# Fitting a minibinder to a bacterial 4Fe-4S domain protein

The surface this binder covers runs across several strands, the loops around them and the side of a helix, mixing nonpolar side chains with charged ones. It belongs to the target, a bacterial 4Fe-4S Mo/W bis-MGD-type domain-containing protein.

Target sequence: MKELTCIVCPNGCVLHVEGEPGSFKVTGNQCKRGADFAAAEMTHPVRSVCSTAATVFPDVPVIPVRVSKEIPKERIFDVMEEINKIVVSERVKRGTVLIKDVLGLGADVIATSSILSEQE

Starting minibinder, 85 residues: GRRWRVYFIDVKTGKVLAEEVVEEPAEVAEEADARRPSDDLIDAAFRVNLRLAEERGLPPNVLIMPFIESASEESFRIASELANQ

Predicted structure:
Amino acid sequence: MKELTCIVCPNGCVLHVEGEPGSFKVTGNQCKRGADFAAAEMTHPVRSVCSTAATVFPDVPVIPVRVSKEIPKERIFDVMEEINKIVVSERVKRGTVLIKDVLGLGADVIATSSILSEQE
Amino acid sequence: GRRWRVYFIDVKTGKVLAEEVVEEPAEVAEEADARRPSDDLIDAAFRVNLRLAEERGLPPNVLIMPFIESASEESFRIASELANQ
């Protein structure tokens, strides 16, 4: 049995997890999302990642980006290396895909701000 | 809106450079992405990042990891583990 603190909602439920991959039994959760979190953490932890990408624009040297879906925890720095290779040379808007299917993980890297495309 | 504990992490070392509480703007949708911050929260955290870079000399190129604030002990553990990878 393993004990985790749920990070998916304000309740902060203390979760108890036992069993094997594919059939984990989770108790202590007040919602399904806590059980899902615990099962993932016990098998293949995933994380939502946000970062910054460089631009050629002196007034806005970096912009925020995110992955389109959670990625494996052990791949975070690999994904960050790919993001660090980006140099945004167009005035992109929120939702622009900067990397499609990064490292074959099934997640895109997406600009989350229109700050570059905004006009005074 | 939801309150998030946001860690700003060195992209080279995985070390936590700063930790701030950021409030998500009020009109956040609560669908299948409950574990994921809205783009409005990410933009707010990014603006904090720019302020920290300007005021404290922290690098502007960071990993931004938001966690719902109620899980602060677990969120710190998760954020700190990156330095060991």

All structures and binding effects here are predicted by computation, not measured at the bench. Every mutation is in the binder, and each design is built from, and compared with, the best design so far.

## 1. Position 14

What does G to K at position 14, in a loop, do?

It is expected to enhance affinity. Glycine hardly reaches the target's helix residue F77, whereas lysine rests against it, probably using its hydrocarbon stem to cover the ring. Binder L63 also gains contact with F77, and binder A34 forms a backbone hydrogen bond with target V8, although binder E81 and Q85 lose contacts. K14 is carried forward.

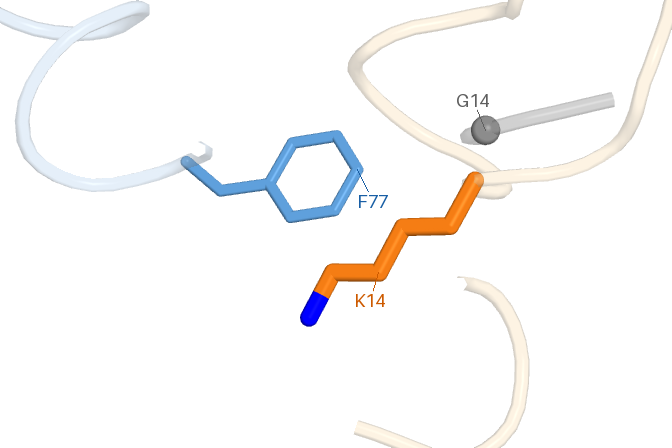
G to K at position 14 beside target F77, with the old side chain gray, the new one orange and target residues blue. Here and below, any dashes link polar atoms that lie close in one sampled model; the text goes by what most predictions agree on, which may be fewer bonds.

## 2. Position 60

How does P to I at loop position 60 fare?

By the model, this design is far less likely to bind. P60 hydrogen-bonds through its backbone to target T52; with isoleucine, the binder cannot be placed reliably. Proline's rigid ring may hold the loop in shape for that bond. P60 stays.

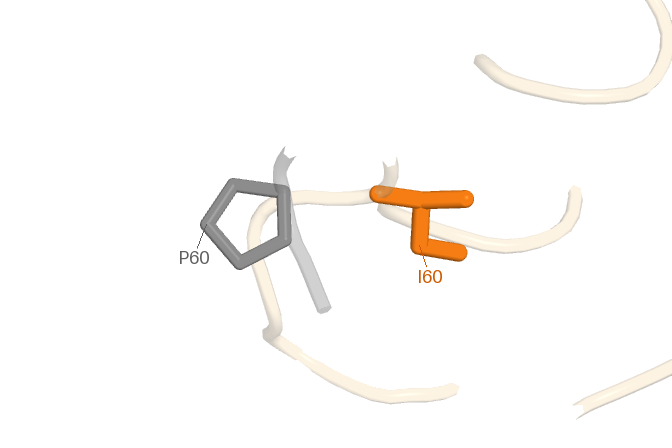
P to I at position 60, with no target residue near enough to draw.

## 3. Position 40

What follows from D to E at position 40, in the first helix?

Expected affinity is about the same. Either acid forms a salt bridge with target R94, suggesting that the extra length matters little, even though binder D39 now pairs with R94 too. D40 is retained.

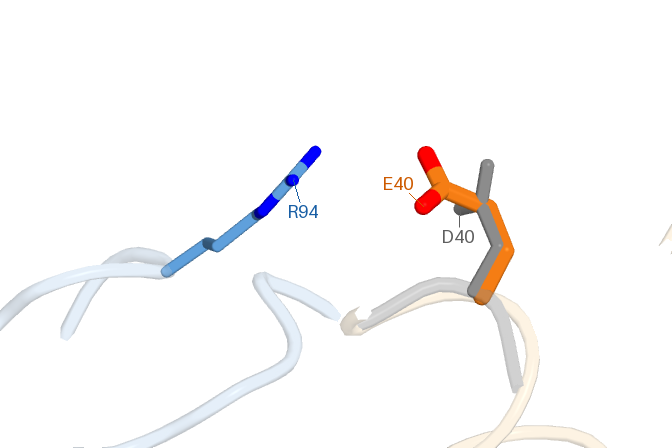
D to E at position 40, with target R94.

## 4. Positions 36, 68 and 74

What happens with R to P at position 36, I to P at position 68 and E to S at position 74?

Together they are expected to reduce affinity. In the third strand, P68 meets target I7, P10 and G12. In the second helix, S74 hydrogen-bonds to target T5 and removes a negative charge near target E41, but loses target I7. Meanwhile, beside loop residue P36, binder A34 and R35 lose their hold on target V8. That loss may outweigh the gains, though no single mutation can be blamed. None is kept.

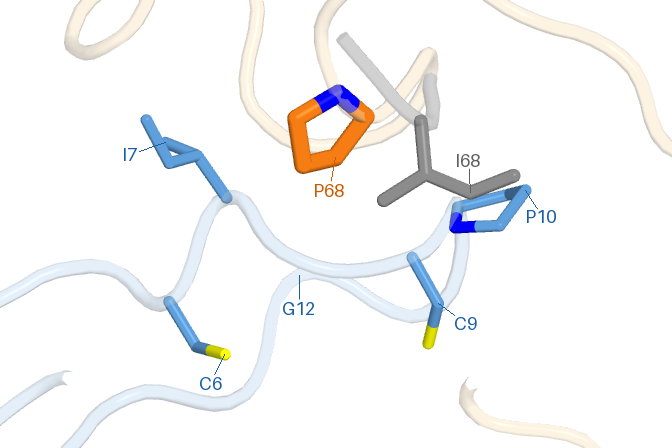
I to P at position 68, with target I7, P10 and G12 among the residues drawn.

## 5. Positions 36, 49 and 65

How do R to E at position 36, N to M at position 49 and M to F at position 65 combine?

They are expected to reduce affinity sharply and are dropped. Beforehand, R36 and first-helix N49 only graze target S68 and T52, respectively, while third-strand M65 lies against target R47. The new design has no dependable bound structure, so contacts cannot identify the cause.

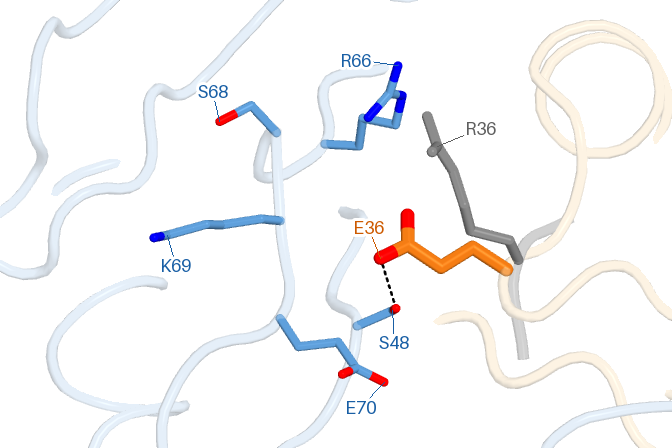
R to E at position 36, with target S48, R66, S68, K69 and E70.

## 6. Positions 43, 49, 63 and 78

What comes of D to E at position 43, N to E at position 49, L to F at position 63 and I to Y at position 78?

The model finds this design less likely to bind. L63, in the third strand, nestles among target V49, I76, F77 and M80; phenylalanine reaches only S51 and M80, suggesting a poorer fit. In the binder's helices, E43 preserves the salt bridge to target R94, E49 has no lasting contact, and residue 78 switches from target R47 to K73. Binder P60 also loses its backbone bond. The effects cannot be separated, and the set is discarded.

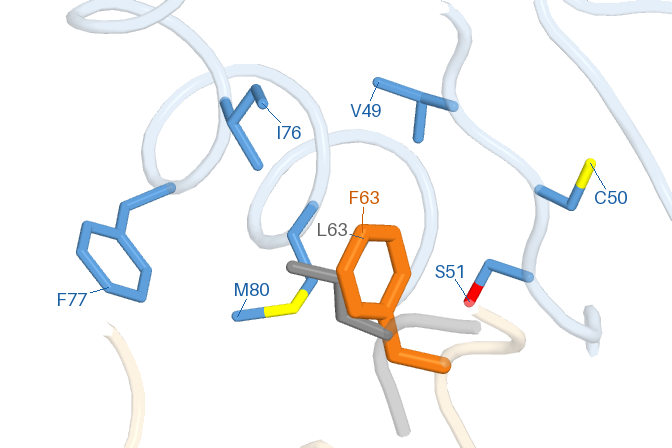
L to F at position 63, with target V49, C50, S51, I76, F77 and M80.

## 7. Positions 14, 34, 65 and 72

What about K to G at position 14, A to S at position 34, M to F at position 65 and S to G at position 72?

Binding becomes much less likely, by the model. G14 largely gives up target F77, loop residue S34 lacks alanine's backbone bond to target V8, and F65 leaves target R47. Position 72, in the second helix, has no stable contact either way. Undoing the favorable K14 probably contributes, but the other losses may too. The design is set aside.

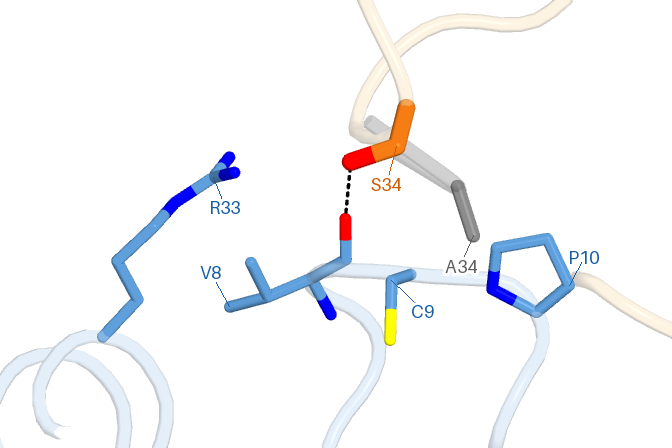
A to S at position 34 near target V8, C9, P10 and R33, with the old binder overlaid on the new pose.

## 8. Positions 33, 49, 61 and 64

Where do D to M at position 33, N to T at position 49, N to L at position 61 and I to R at position 64 lead?

They are expected to reduce affinity greatly, and no reliable complex emerges. D33, N49 and N61 make only marginal contact beforehand, but I64 pairs its strand backbone with target C50 and leans on target C50 and S51. A long, charged arginine there is a plausible culprit, though it is not tested alone. Nothing is carried forward.

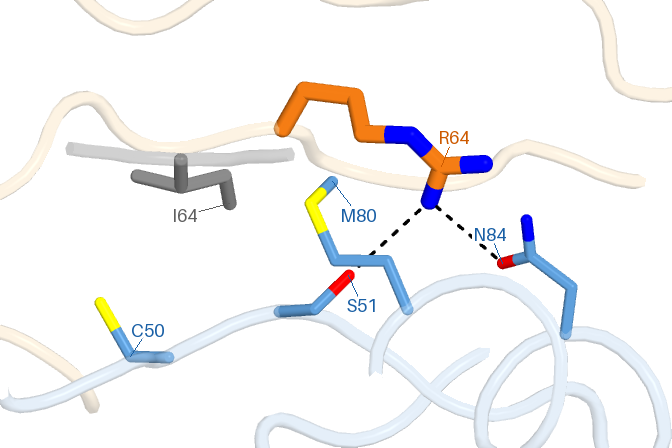
I to R at position 64, with target C50, S51, M80 and N84.

## 9. Positions 11, 60, 67 and 77

What results from V to S at position 11, P to A at position 60, F to L at position 67 and R to Y at position 77?

This combination is far less likely to bind, by the model. Loop residue S11 keeps contact with target M80 and adds a hydrogen bond to target N84. However, A60 loses the backbone bond to target T52, strand residue L67 loses target I7, and helix residue Y77 cannot replace arginine's salt bridge with target E41. These losses seem to dominate, and the mutations are dropped.

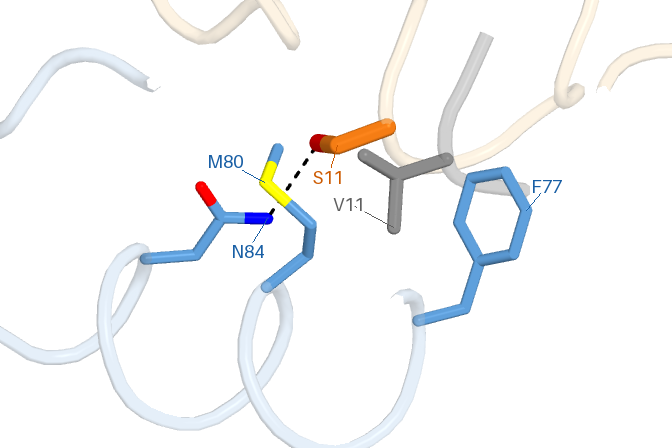
V to S at position 11, with target F77, M80 and N84.

## 10. Position 63

What does L to R at position 63 do alone?

It is expected to reduce affinity substantially. Arginine trades leucine's nonpolar contacts for hydrogen bonds to target S51, T52 and N84. The binder shifts, and its A34 and P60 lose their backbone bonds. New polar contacts apparently cannot repay leaving the hydrophobic patch. L63 stays.

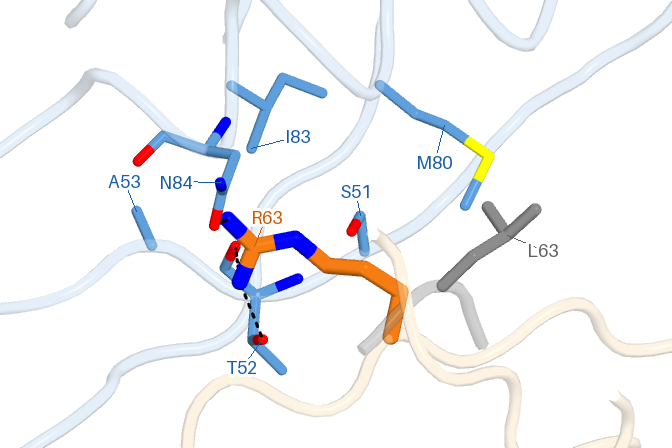
L to R at position 63 near target S51, T52, M80 and N84, with the old binder overlaid on the new pose.

## 11. Positions 34, 43, 46 and 62

How do A to F at position 34, D to N at position 43, F to Y at position 46 and V to M at position 62 fare?

By the model, the design is more likely to bind. F34 keeps the backbone bond to target V8 and extends its contacts to target P10. In the first helix, Y46 preserves the ring's contacts and adds a hydrogen bond to the backbone of target V62, presumably through its hydroxyl. N43, whose amide can donate hydrogen bonds, gains one to the backbone of target T112. Binder D39 takes over the pairing with target R94 from positions 40 and 43, and loop residue M62 keeps its backbone bond to target S51. All four are carried forward, with no individual credit.

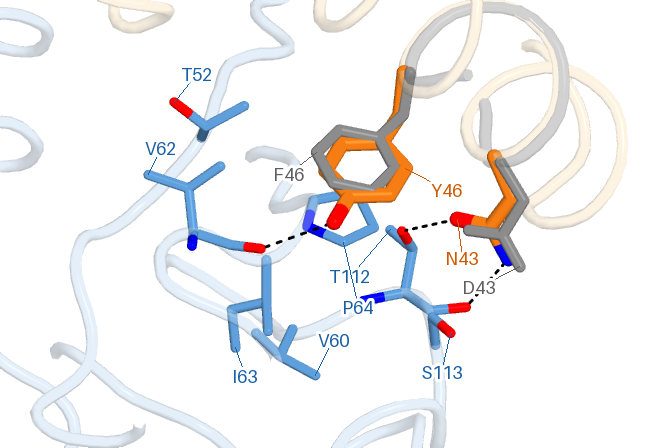
F to Y at position 46 and D to N at position 43, with target residues including T52, V62, P64 and T112.

## 12. Positions 36, 71 and 75

What follows from R to I at position 36, A to H at position 71 and S to G at position 75?

The trio is expected to enhance affinity and is kept. Loop residue H71 retains alanine's contact with target I7 and adds hydrogen bonds to the backbone of target C6 and C9. Position 36 remains peripheral, and helix position 75 still lacks a persistent contact. The new bonds are the likeliest explanation, though H71 is not tested alone.

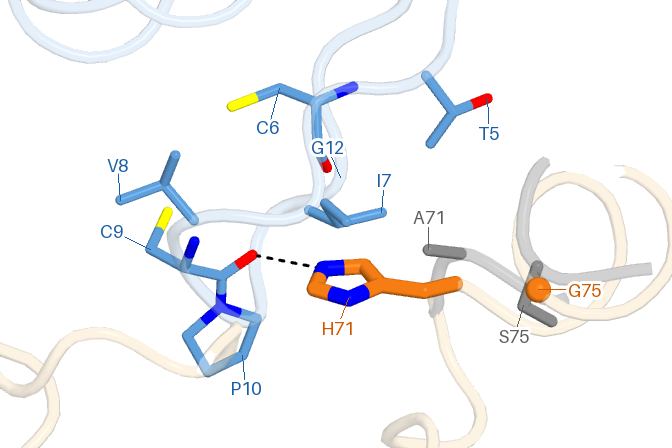
A to H at position 71 and S to G at position 75, with target residues including C6, I7 and C9.

## 13. Positions 37, 46 and 71

What happens with P to Q at position 37, Y to L at position 46 and H to Q at position 71?

The model makes binding less likely. Q71 preserves histidine's hydrogen bonds, and loop position 37 only skims the target either way. L46, however, loses both packing and hydrogen bonding with target V62. That is the clearest suspect, although removing proline could also loosen the loop. None is adopted.

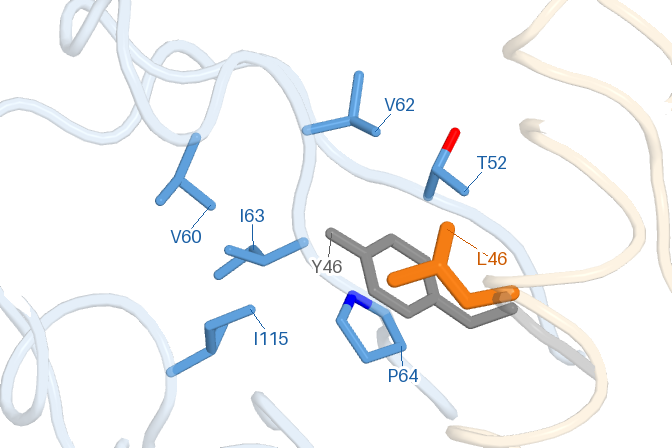
Y to L at position 46, with target T52, V60, V62, I63, P64 and I115.

## 14. Position 42

What is the effect of I to V at position 42, in the first helix?

Predicted affinity hardly moves. Both branched side chains sit against target C50, R66 and T112, so isoleucine's extra carbon appears dispensable. I42 remains.

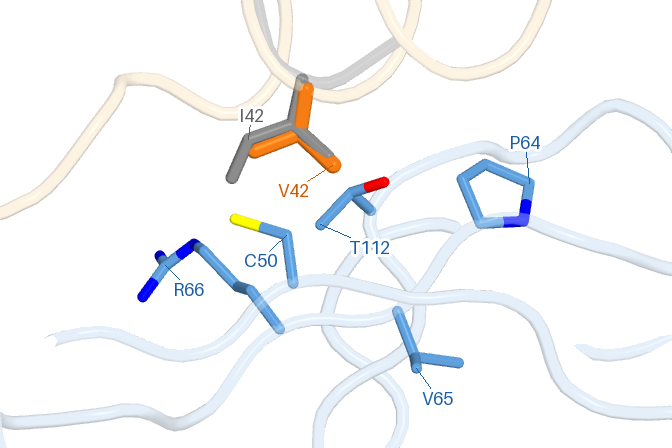
I to V at position 42, with target C50, P64, V65, R66 and T112.

## 15. Position 31

How does E to D at loop position 31 compare?

The design is about as likely to bind, by the model. The hydrogen bond to target R33 comes from this residue's backbone, probably explaining why a shorter side chain serves equally well. E31 is retained.

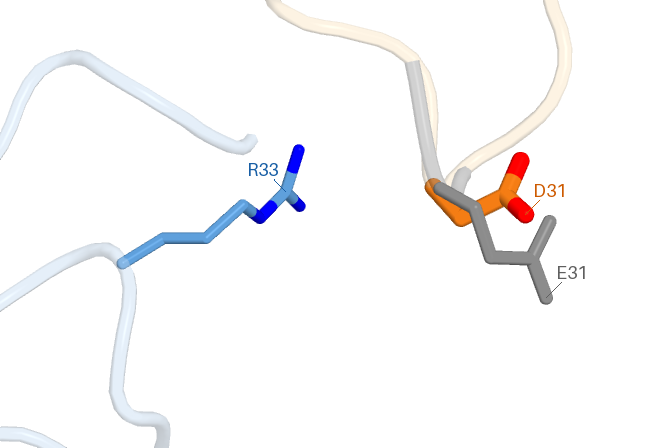
E to D at position 31, with target R33.

## 16. Position 65

What does M to T at position 65, in the third strand, do?

It is expected to reduce affinity. Methionine only brushes target R47, and threonine has no lasting contact, a difference that explains little. Indirect changes may matter: binder E31 loses its bond to target R33, and binder E81 approaches the like-charged target E41. M65 stays.

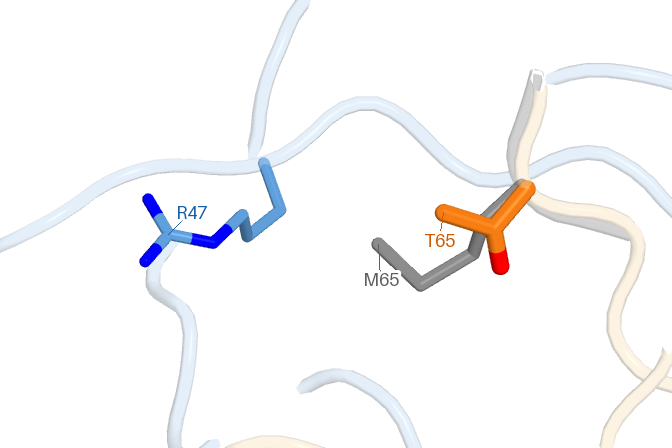
M to T at position 65, with target R47.

## 17. Position 15

What comes of K to R at loop position 15?

Affinity is expected to stay essentially unchanged. Neither residue engages the target consistently, and both are positively charged. K15 is kept.

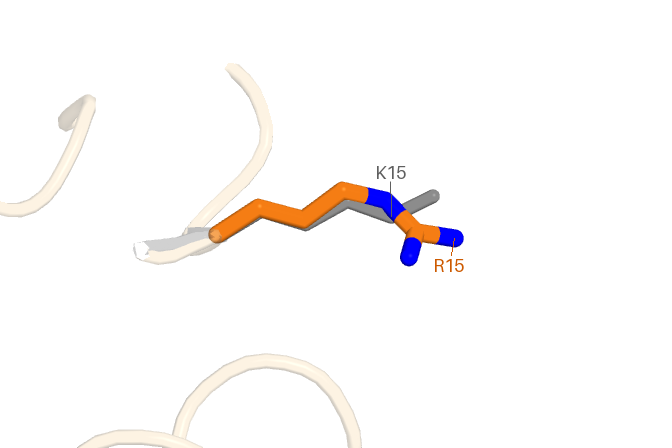
K to R at position 15, with no target residue close enough to show.

## What the predictions favor

Design 12 is the best overall and is far more likely to bind than the starting design, by the model. It carries K14, F34, I36, N43, Y46, M62, H71 and G75.

Final sequence: GRRWRVYFIDVKTKKVLAEEVVEEPAEVAEEADFRIPSDDLINAAYRVNLRLAEERGLPPNMLIMPFIESHSEEGFRIASELANQ

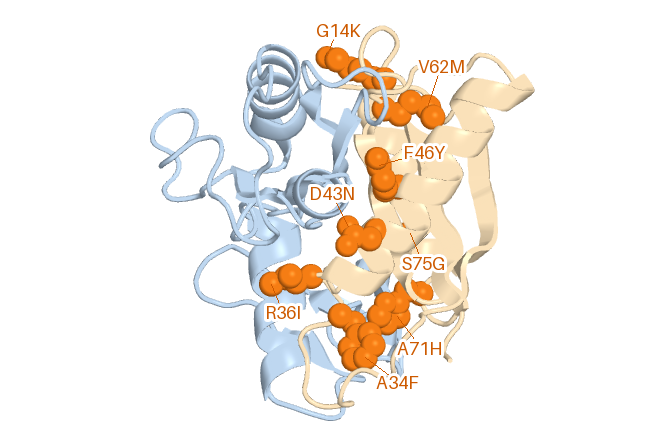
The final complex, with the target pale blue, the binder pale orange and side chains that differ from the start as orange spheres.

The predictions favor a binder whose residues 60 to 64 make backbone hydrogen bonds along target C50, S51 and T52, with proline at 60 and, less certainly, isoleucine at 64. Leucine at 63 suits the nonpolar patch of target I76, F77 and M80, supported by binder V11 and K14.

In the first helix, the favored pattern is isoleucine or valine at 42, an acid at 39 facing target R66 and R94, and N43 and Y46 bonding to the target backbone. At the target loop from C6 to P10, it is a nonpolar residue at binder position 34 that keeps its backbone bond, plus a hydrogen-bond donor such as histidine at 71. The preferences at 34, 43, 46 and 71 are inferred from combined mutations.

Conservative swaps at binder positions 15, 31, 40 and 42 change little. The predictions argue against replacing P60 or M65, putting arginine at 63, or gaining side-chain contacts at the cost of the backbone bonds to target V8 and T52.